Antibody Fv variants against rice autophagy-related protein 8D

An arginine stood out in this site on autophagy-related protein 8D of Oryza sativa subsp. japonica, where the starting antibody Fv met it with glutamates and a phenylalanine. All structures and outcomes described here were predicted by a model, and none was measured experimentally.

Target sequence: MKPRPFKEEFTLEERAKESAAMIASYPDRIPVIVEKFSRSNLPEMEKRKYLVPCNMPVGQFIFILRSRLHLSPGTALFVFVNNTLPQTAQLMGSVYESYKDEGDGFLYLCYSSEKTFG

Starting Fv: VH: QVQLVQSGAEVKKPGASVKVSCKGSGYDFIFYFIHWVRQAPGQRLEWIGEITPFGSYIKYNQKFKGRVTLTVDISASTAYMELSSLRSEDTAVYYCAREVYSEGELIFDIWGQGTLVTVSS VL: DVVMTQSPLSLPVTPGEPASISCRSSQSLVIEPGFIVLNWYLQKPGQSPQLLIYGVSNRFSGVPDRFSGSGSGTDFTLKISRVEAEDVGVYYCMQVLNGTLTFGQGTKVEIK

In silico complex, binder last:
Amino acid sequence: MKPRPFKEEFTLEERAKESAAMIASYPDRIPVIVEKFSRSNLPEMEKRKYLVPCNMPVGQFIFILRSRLHLSPGTALFVFVNNTLPQTAQLMGSVYESYKDEGDGFLYLCYSSEKTFG
Amino acid sequence: QVQLVQSGAEVKKPGASVKVSCKGSGYDFIFYFIHWVRQAPGQRLEWIGEITPFGSYIKYNQKFKGRVTLTVDISASTAYMELSSLRSEDTAVYYCAREVYSEGELIFDIWGQGTLVTVSS
Amino acid sequence: DVVMTQSPLSLPVTPGEPASISCRSSQSLVIEPGFIVLNWYLQKPGQSPQLLIYGVSNRFSGVPDRFSGSGSGTDFTLKISRVEAEDVGVYYCMQVLNGTLTFGQGTKVEIK
């Protein structure tokens, strides 16, 4: 099944209300949407919405995503925010504050098998 | 089958420590947070804290002010709760519970069987 | 911290009759009505708690439709339309706000 992008499926108002409620319940976590780059041949993620602890390193979150996709050790996985690759030692909370969507309060990550958007 | 299996009952003296284990089986341990909850006789359920399976994120209920330590051993798929400086009011059944985040809801779908900790002089 | 208050604390029922359990929070749980973390758990005698209702009104998988939840703001209700012998136990509401989880005192449902 090919899901619609989260921003196309839900209105700005709906998304903003949801992220605010998630943060109100869990202020030490950040709301994250993870979606496949449309032209990548990687599997679709069954779960795209995450509530991630602020102090989780990016590398640890990427490890979780690899595991959910059932990727073999040799399969490339690149995770982008605003077309850049965050440092694996950087904390997810720091990435959130730098790159969250100003309108809806979600952090959007895109994953691909390639290091460029091509 | 998906389950959380806890260590057996403990009897402790005031001032001692107790460490309760919670082993997850039948699922991929790294995808779920583990929470700890206790229930003293005749009292409500009380949240103790939460830990990620990597041990990188831990949050404690302020009430336990440095007396509780949560840890995990990923290779054993096991979470641990250690409570120190035990008092008689710490007599309770201690539960672990698995957190499932699903579409903006936070639920505990699987609970351990509970571990009775009795603190008596 | 948010205090959750249940009533009644003890609820003897006749099998086949309805039962209703109230849970009131010390402050509004509503930031957005569709995103309230208010759950109901049942602890049957000698067992650990099990989830019945999540997000105020959603039945968890395998929970019979005689169980329903409702409410908003500070007032929440769990209803059992026709109590069966297997429904005995202690019912707890639970909320999450500002990263803190709190439970109600529990309501003991028993057959009279």

Numbering is sequential along each chain rather than by an antibody scheme. Binder residues are marked VH or VL; all others, including that arginine, Arg29, belong to the target. Each step was made from, and compared with, the best design so far, called the parent sequence.

1. VH Phe33Asp replaced a CDR-H1 ring lying against Arg29 and Pro53, and VH Ser56His replaced a CDR-H2 residue hydrogen-bonded to Gln60 and, through its backbone, to Asn55. The calculation strongly disfavored the pair. The Fv could not be placed reliably, so there were no new contacts to interpret. Aspartate might have complemented the arginine's charge, but probably could not replace the ring's nonpolar surface, and histidine may have been too bulky.

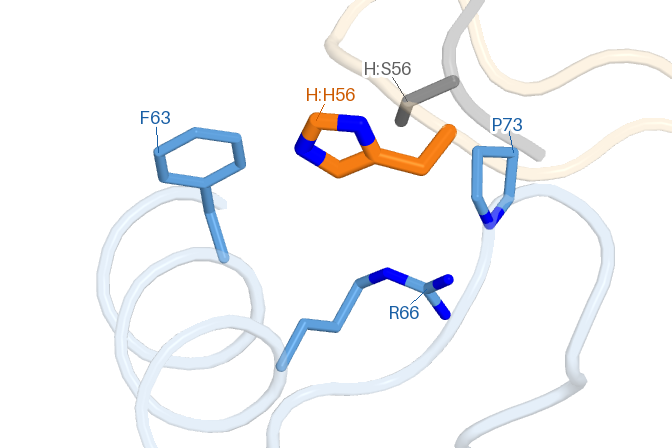
VH Ser56His is shown with target Phe63, Arg66 and Pro73, the parent overlaid on the new pose, with the old side chain gray, the new one orange and target residues blue. The close-ups each come from a single predicted structure, whose polar contacts are dashed; a bond that most other predictions lack is treated as absent in the text.

2. VH Leu106Val shortened a CDR-H3 side chain resting on Tyr26, while VL Asn98Tyr changed a CDR-L3 residue that shared a backbone hydrogen bond with Ala24. This variant was disfavored. Both contacts survived, and the valine backbone also bonded to Tyr26, but CDR-H2 lost packing on Gln60 and its bond to Asn55. The cost may therefore have come from a shift elsewhere in the interface.

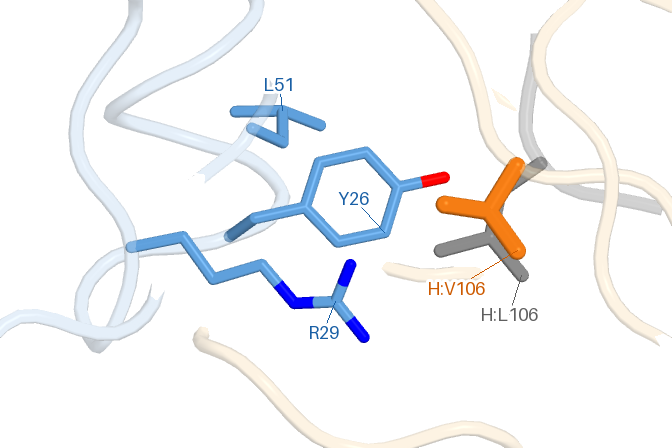
VH Leu106Val is shown with target Tyr26, Arg29 and Leu51.

3. VH Phe31Glu put an acid where a CDR-H1 ring had touched Ile64, Ser67 and Arg68, and VL Glu32Ser trimmed a CDR-L1 residue lying against Lys17 and Ala21. Strongly favored by the calculation, this became the parent sequence. The new glutamate formed a salt bridge with Arg68 and a hydrogen bond to Ser67, while the serine still touched Lys17. A carboxylate plausibly suited this polar, positive stretch of helix better than a ring, although neither substitution was tested alone.

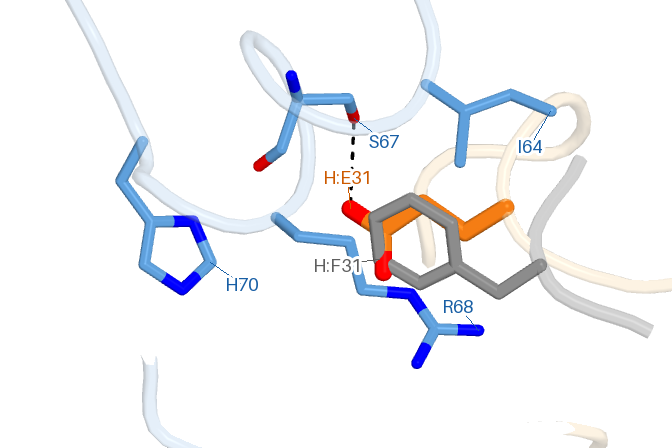
VH Phe31Glu is shown with target Ile64, Ser67, Arg68 and His70.

4. VH Tyr101Ile removed a CDR-H3 ring that now rested on Tyr50, and VL Leu101Ile reshaped a CDR-L3 side chain that only grazed Tyr26. The calculation disfavored the result. VH Ile101 touched Leu51 instead, VL Ile101 remained marginal, and VL Phe35 lost contact with Met22 and Ser25. A short, branched residue at VH 101 probably covered the target's strand less well than tyrosine.

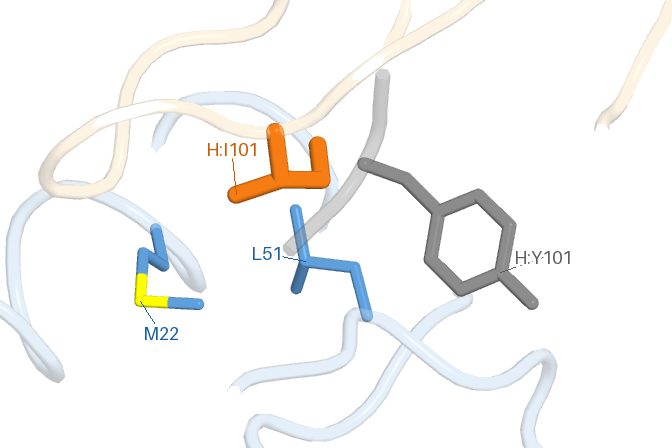
VH Tyr101Ile is shown with target Met22 and Leu51, the parent overlaid on the new pose.

5. VH Glu103Asp and VH Gly104Pro altered neighbors in CDR-H3; the glutamate had only brushed Lys47, Arg48 and Lys49, and the glycine Met22 and Lys49. The pair was favored and carried forward. Aspartate formed a salt bridge with Lys47, while proline lay against Leu51 and bonded through its backbone to Tyr26. VH Tyr101 also gained a backbone hydrogen bond with Leu51 and contact with Ile64. Proline restricts backbone motion and may have helped align the loop with the target's strand, though the salt bridge could also have contributed.

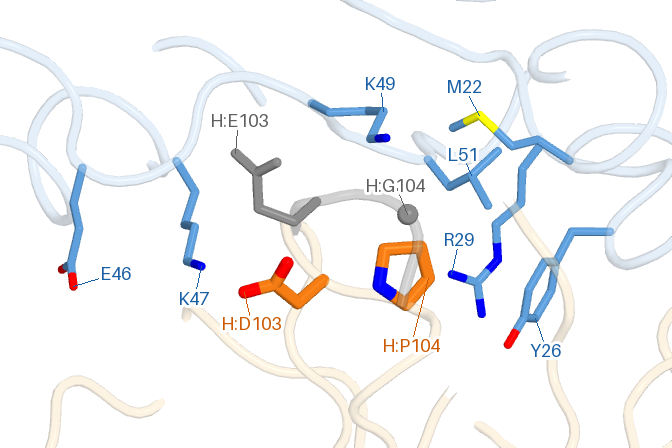
VH Glu103Asp and VH Gly104Pro are shown with target Met22, Tyr26, Lys47, Lys49 and Leu51.

6. VH Phe33Asp was paired with VH Phe54Thr, replacing the ring on Arg29 and Pro53 and a CDR-H2 ring on Gln60, Phe63 and Ile64. The combination was strongly disfavored by the calculation. The Fv adopted a different pose, with the aspartate bridging to Arg68 and the threonine hydrogen-bonded to Glu46. Together with step 1, this suggested that the ring at VH 33 helped hold the original orientation, although a second substitution accompanied its removal both times.

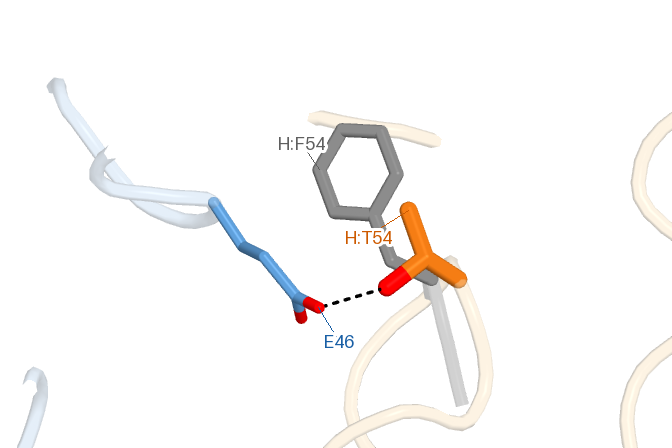
VH Phe54Thr is shown with target Glu46, the parent overlaid on the new pose.

7. VL Phe35Thr in CDR-L1 and VL Leu97Val in CDR-L3 shrank side chains facing one helix, the former on Ala21 and Met22 and the latter on Ala24. The calculation disfavored this by a wide margin. Threonine kept only Ala21, valine just skimmed Ser25, and the backbone bond with Leu51 slipped from VH Tyr101 to VH Ser102. Alanines project very little, so the binder probably needed large side chains to reach this helix face.

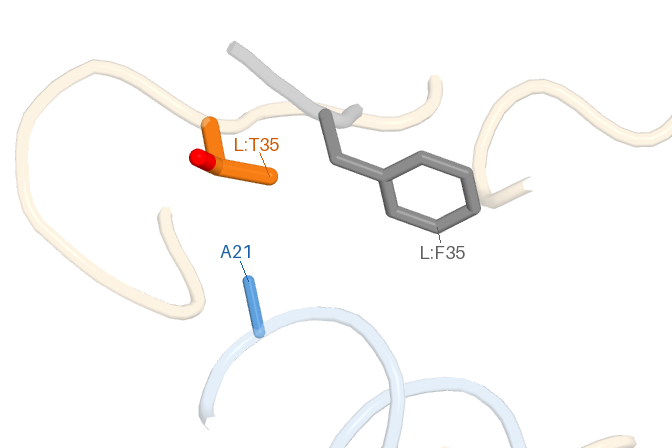
VL Phe35Thr is shown with target Ala21, the parent overlaid on the new pose.

8. VH Phe33Ile exchanged the ring on Arg29 and Pro53 for a branched side chain. VH Tyr101Phe took the hydroxyl from a residue that touched Tyr50, Met56 and Ile64 and paired with the Leu51 backbone. The variant was probably disfavored, and was not kept. VH Phe101 sat among Tyr50, Val52, Pro53, Met56, Phe61 and Ile64 but lacked the backbone bond, and the isoleucine scarcely reached Arg29 or Pro53. Hydrophobicity alone may not have been enough at VH 33.

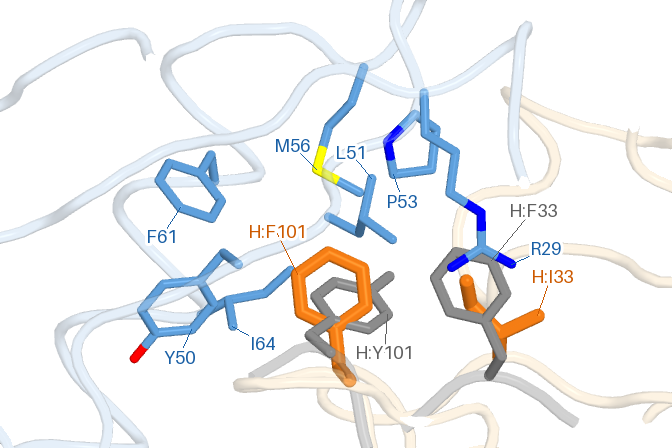
VH Tyr101Phe and VH Phe33Ile are shown with target Arg29, Tyr50, Pro53, Met56, Phe61 and Ile64.

9. VH Asp103Glu restored the longer acid at the position bridging to Lys47, and VL Leu101Phe enlarged a residue with no consistent target contact. The calculation favored these substitutions, and both entered the parent sequence. The phenylalanine reached Tyr26, as did VH Glu50 and VH Tyr57. VH Glu103 gave up the salt bridge, lay along Lys47 and Lys49, and paired with the Lys49 backbone. Fuller enclosure of Tyr26 offered a plausible explanation, though not the only one.

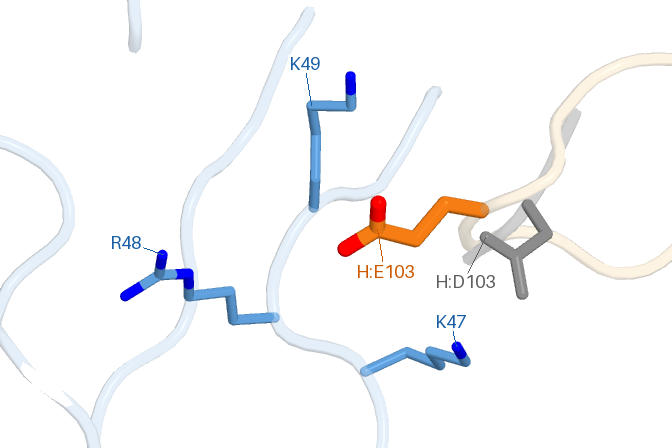
VH Asp103Glu is shown with target Lys47, Arg48 and Lys49.

10. VH Asp28Asn neutralized a CDR-H1 residue hydrogen-bonded to Ser67, and VH Glu99Gln neutralized a CDR-H3 residue salt-bridged to Arg29. The calculation was essentially indifferent, so the parent sequence stayed. Each amide hydrogen-bonded to the same partner as its acid. Charge seemed dispensable here, perhaps because serine needs no counterion and Arg29 still had VH Glu50.

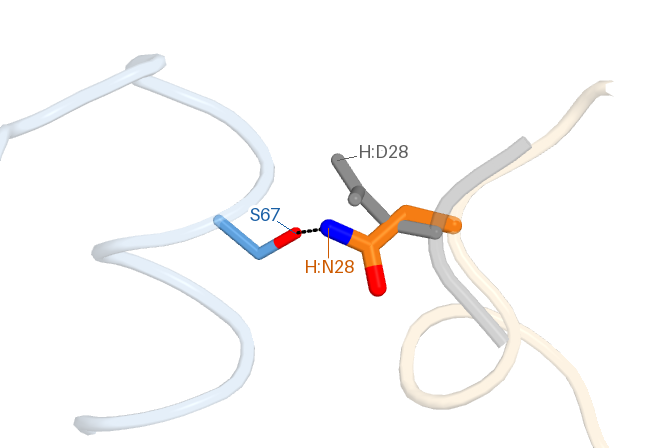
VH Asp28Asn is shown with target Ser67.

11. VH Tyr101Phe changed the ring among Tyr50, Pro53, Met56 and Ile64, while VH Glu103Asp shortened the acid along Lys47 and Lys49. Neither favored nor disfavored, the pair was set aside. Both residues kept their backbone bonds, to Leu51 and Lys49 respectively, and the phenylalanine touched Tyr50, Phe61 and Ile64. Unless opposing effects cancelled, the hydroxyl and the acid's length mattered little, which pointed indirectly to VH Phe33Ile in step 8 and VL Leu101Phe in step 9.

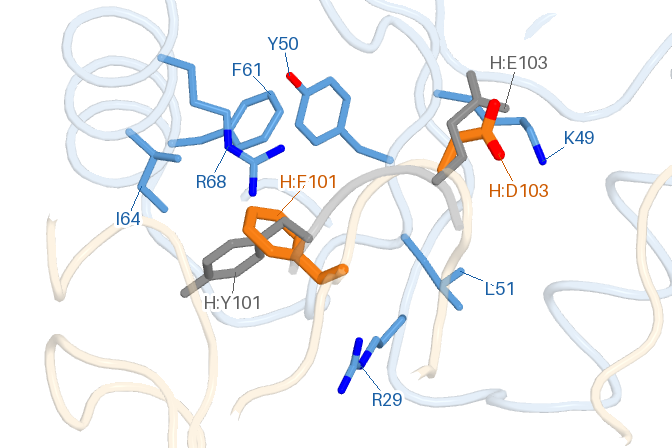
VH Tyr101Phe and VH Glu103Asp are shown with target Lys49, Tyr50, Leu51, Phe61 and Ile64.

12. VH Glu31His replaced the acid against Ser67 and Arg68, and VH Lys59Ile replaced a CDR-H2 lysine that touched Tyr26 and formed a salt bridge with target Asp28. This was heavily disfavored by the calculation. No dependable pose emerged, so contacts could not explain the result. Removing complementary charges at separate parts of the site was a likely cause.

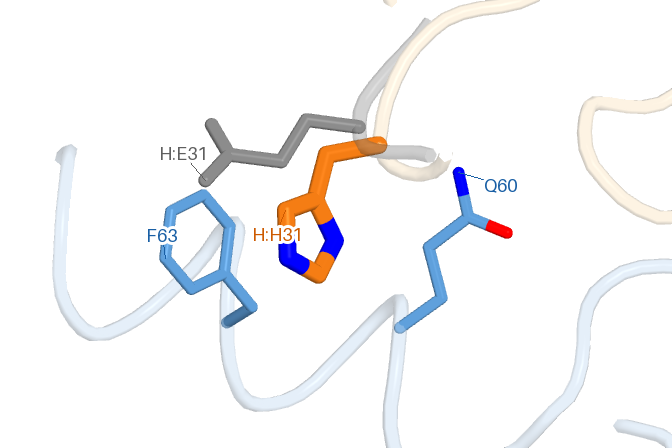
VH Glu31His is shown with target Gln60 and Phe63, the parent overlaid on the new pose.

13. VH Glu99Gln again changed the acid bridging to Arg29, this time with VH Ile107Pro, at a CDR-H3 position lacking regular target contact. The calculation slightly favored the pair, and both were kept. Glutamine hydrogen-bonded to Tyr26 and Arg29, while VH Glu31 and VH Glu103 formed salt bridges with Arg68 and Lys47, respectively. Proline made no lasting contact, but since the glutamine had brought no gain in step 10, it may have helped by shaping the loop.

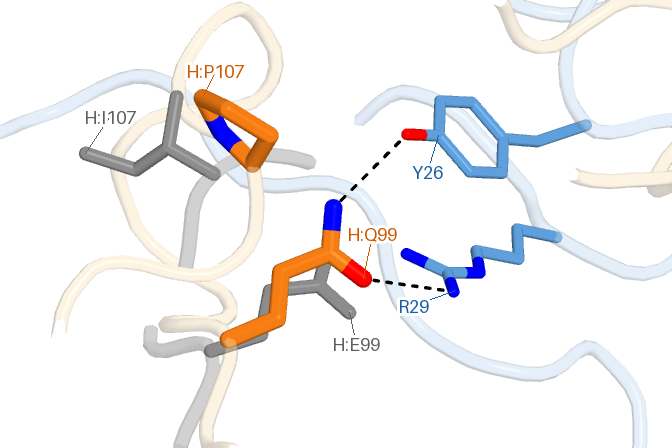
VH Glu99Gln and VH Ile107Pro are shown with target Tyr26 and Arg29.

14. VH Phe33Tyr added a hydroxyl to the ring on Arg29 and Pro53, and VH Tyr101Met replaced the ring on Val52, Pro53, Met56 and Ile64. The calculation showed no clear preference, leaving the parent sequence unchanged. VH Tyr33 kept the packing and added hydrogen bonds to Arg29 and the Leu51 backbone. Methionine retained Val52, Met56, Ile64 and the backbone pairing with Leu51, suggesting that a long, flexible nonpolar side chain could stand in for a ring.

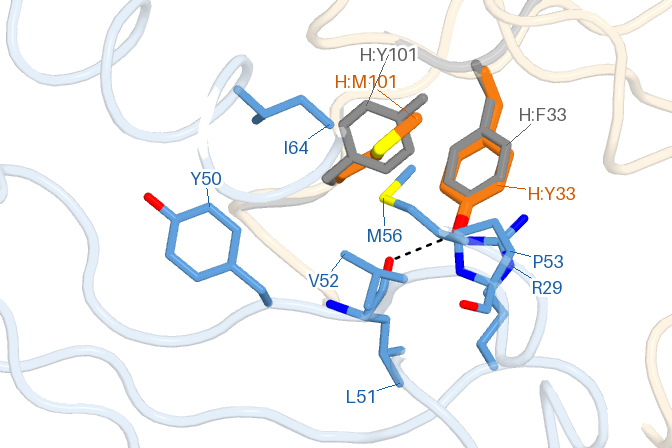
VH Tyr101Met and VH Phe33Tyr are shown with target Arg29, Leu51, Val52, Pro53, Met56 and Ile64.

The best design was that of step 13, which carried VH Phe31Glu, VH Glu99Gln, VH Gly104Pro, VH Ile107Pro, VL Glu32Ser and VL Leu101Phe. The calculation strongly favored it over the start and predicted its interface with confidence.

Final Fv: VH: QVQLVQSGAEVKKPGASVKVSCKGSGYDFIEYFIHWVRQAPGQRLEWIGEITPFGSYIKYNQKFKGRVTLTVDISASTAYMELSSLRSEDTAVYYCARQVYSEPELPFDIWGQGTLVTVSS VL: DVVMTQSPLSLPVTPGEPASISCRSSQSLVISPGFIVLNWYLQKPGQSPQLLIYGVSNRFSGVPDRFSGSGSGTDFTLKISRVEAEDVGVYYCMQVLNGTFTFGQGTKVEIK

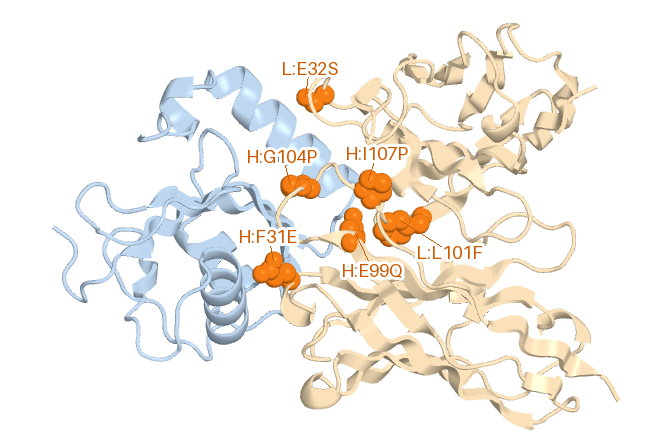
The final complex is shown with the target pale blue, the binder pale orange and side chains that differ from the start as orange spheres.

Because substitutions came in pairs, preferences at single positions remained inferences. The predictions favored complementary charges: VH Glu31 by Arg68, VH Glu50 by Arg29, VH Lys59 by target Asp28, and either acid at VH 103 by Lys47 and Lys49. Neutral glutamine sufficed at VH 99, and serine at VL 32. They favored aromatic rings at VH 33 on Arg29 and Pro53, VH 54 on Phe63 and Ile64, VL 35 on Ala21 and Met22, and VL 101 on Tyr26. The preferred CDR-H3 had prolines at VH 104 and VH 107 and paired with the Leu51 backbone, with tyrosine, phenylalanine or methionine at VH 101 reaching toward Ile64. The predictions argued against trading these large side chains for small polar or short branched ones, and against removing the charges at VH 31 and VH 59 together.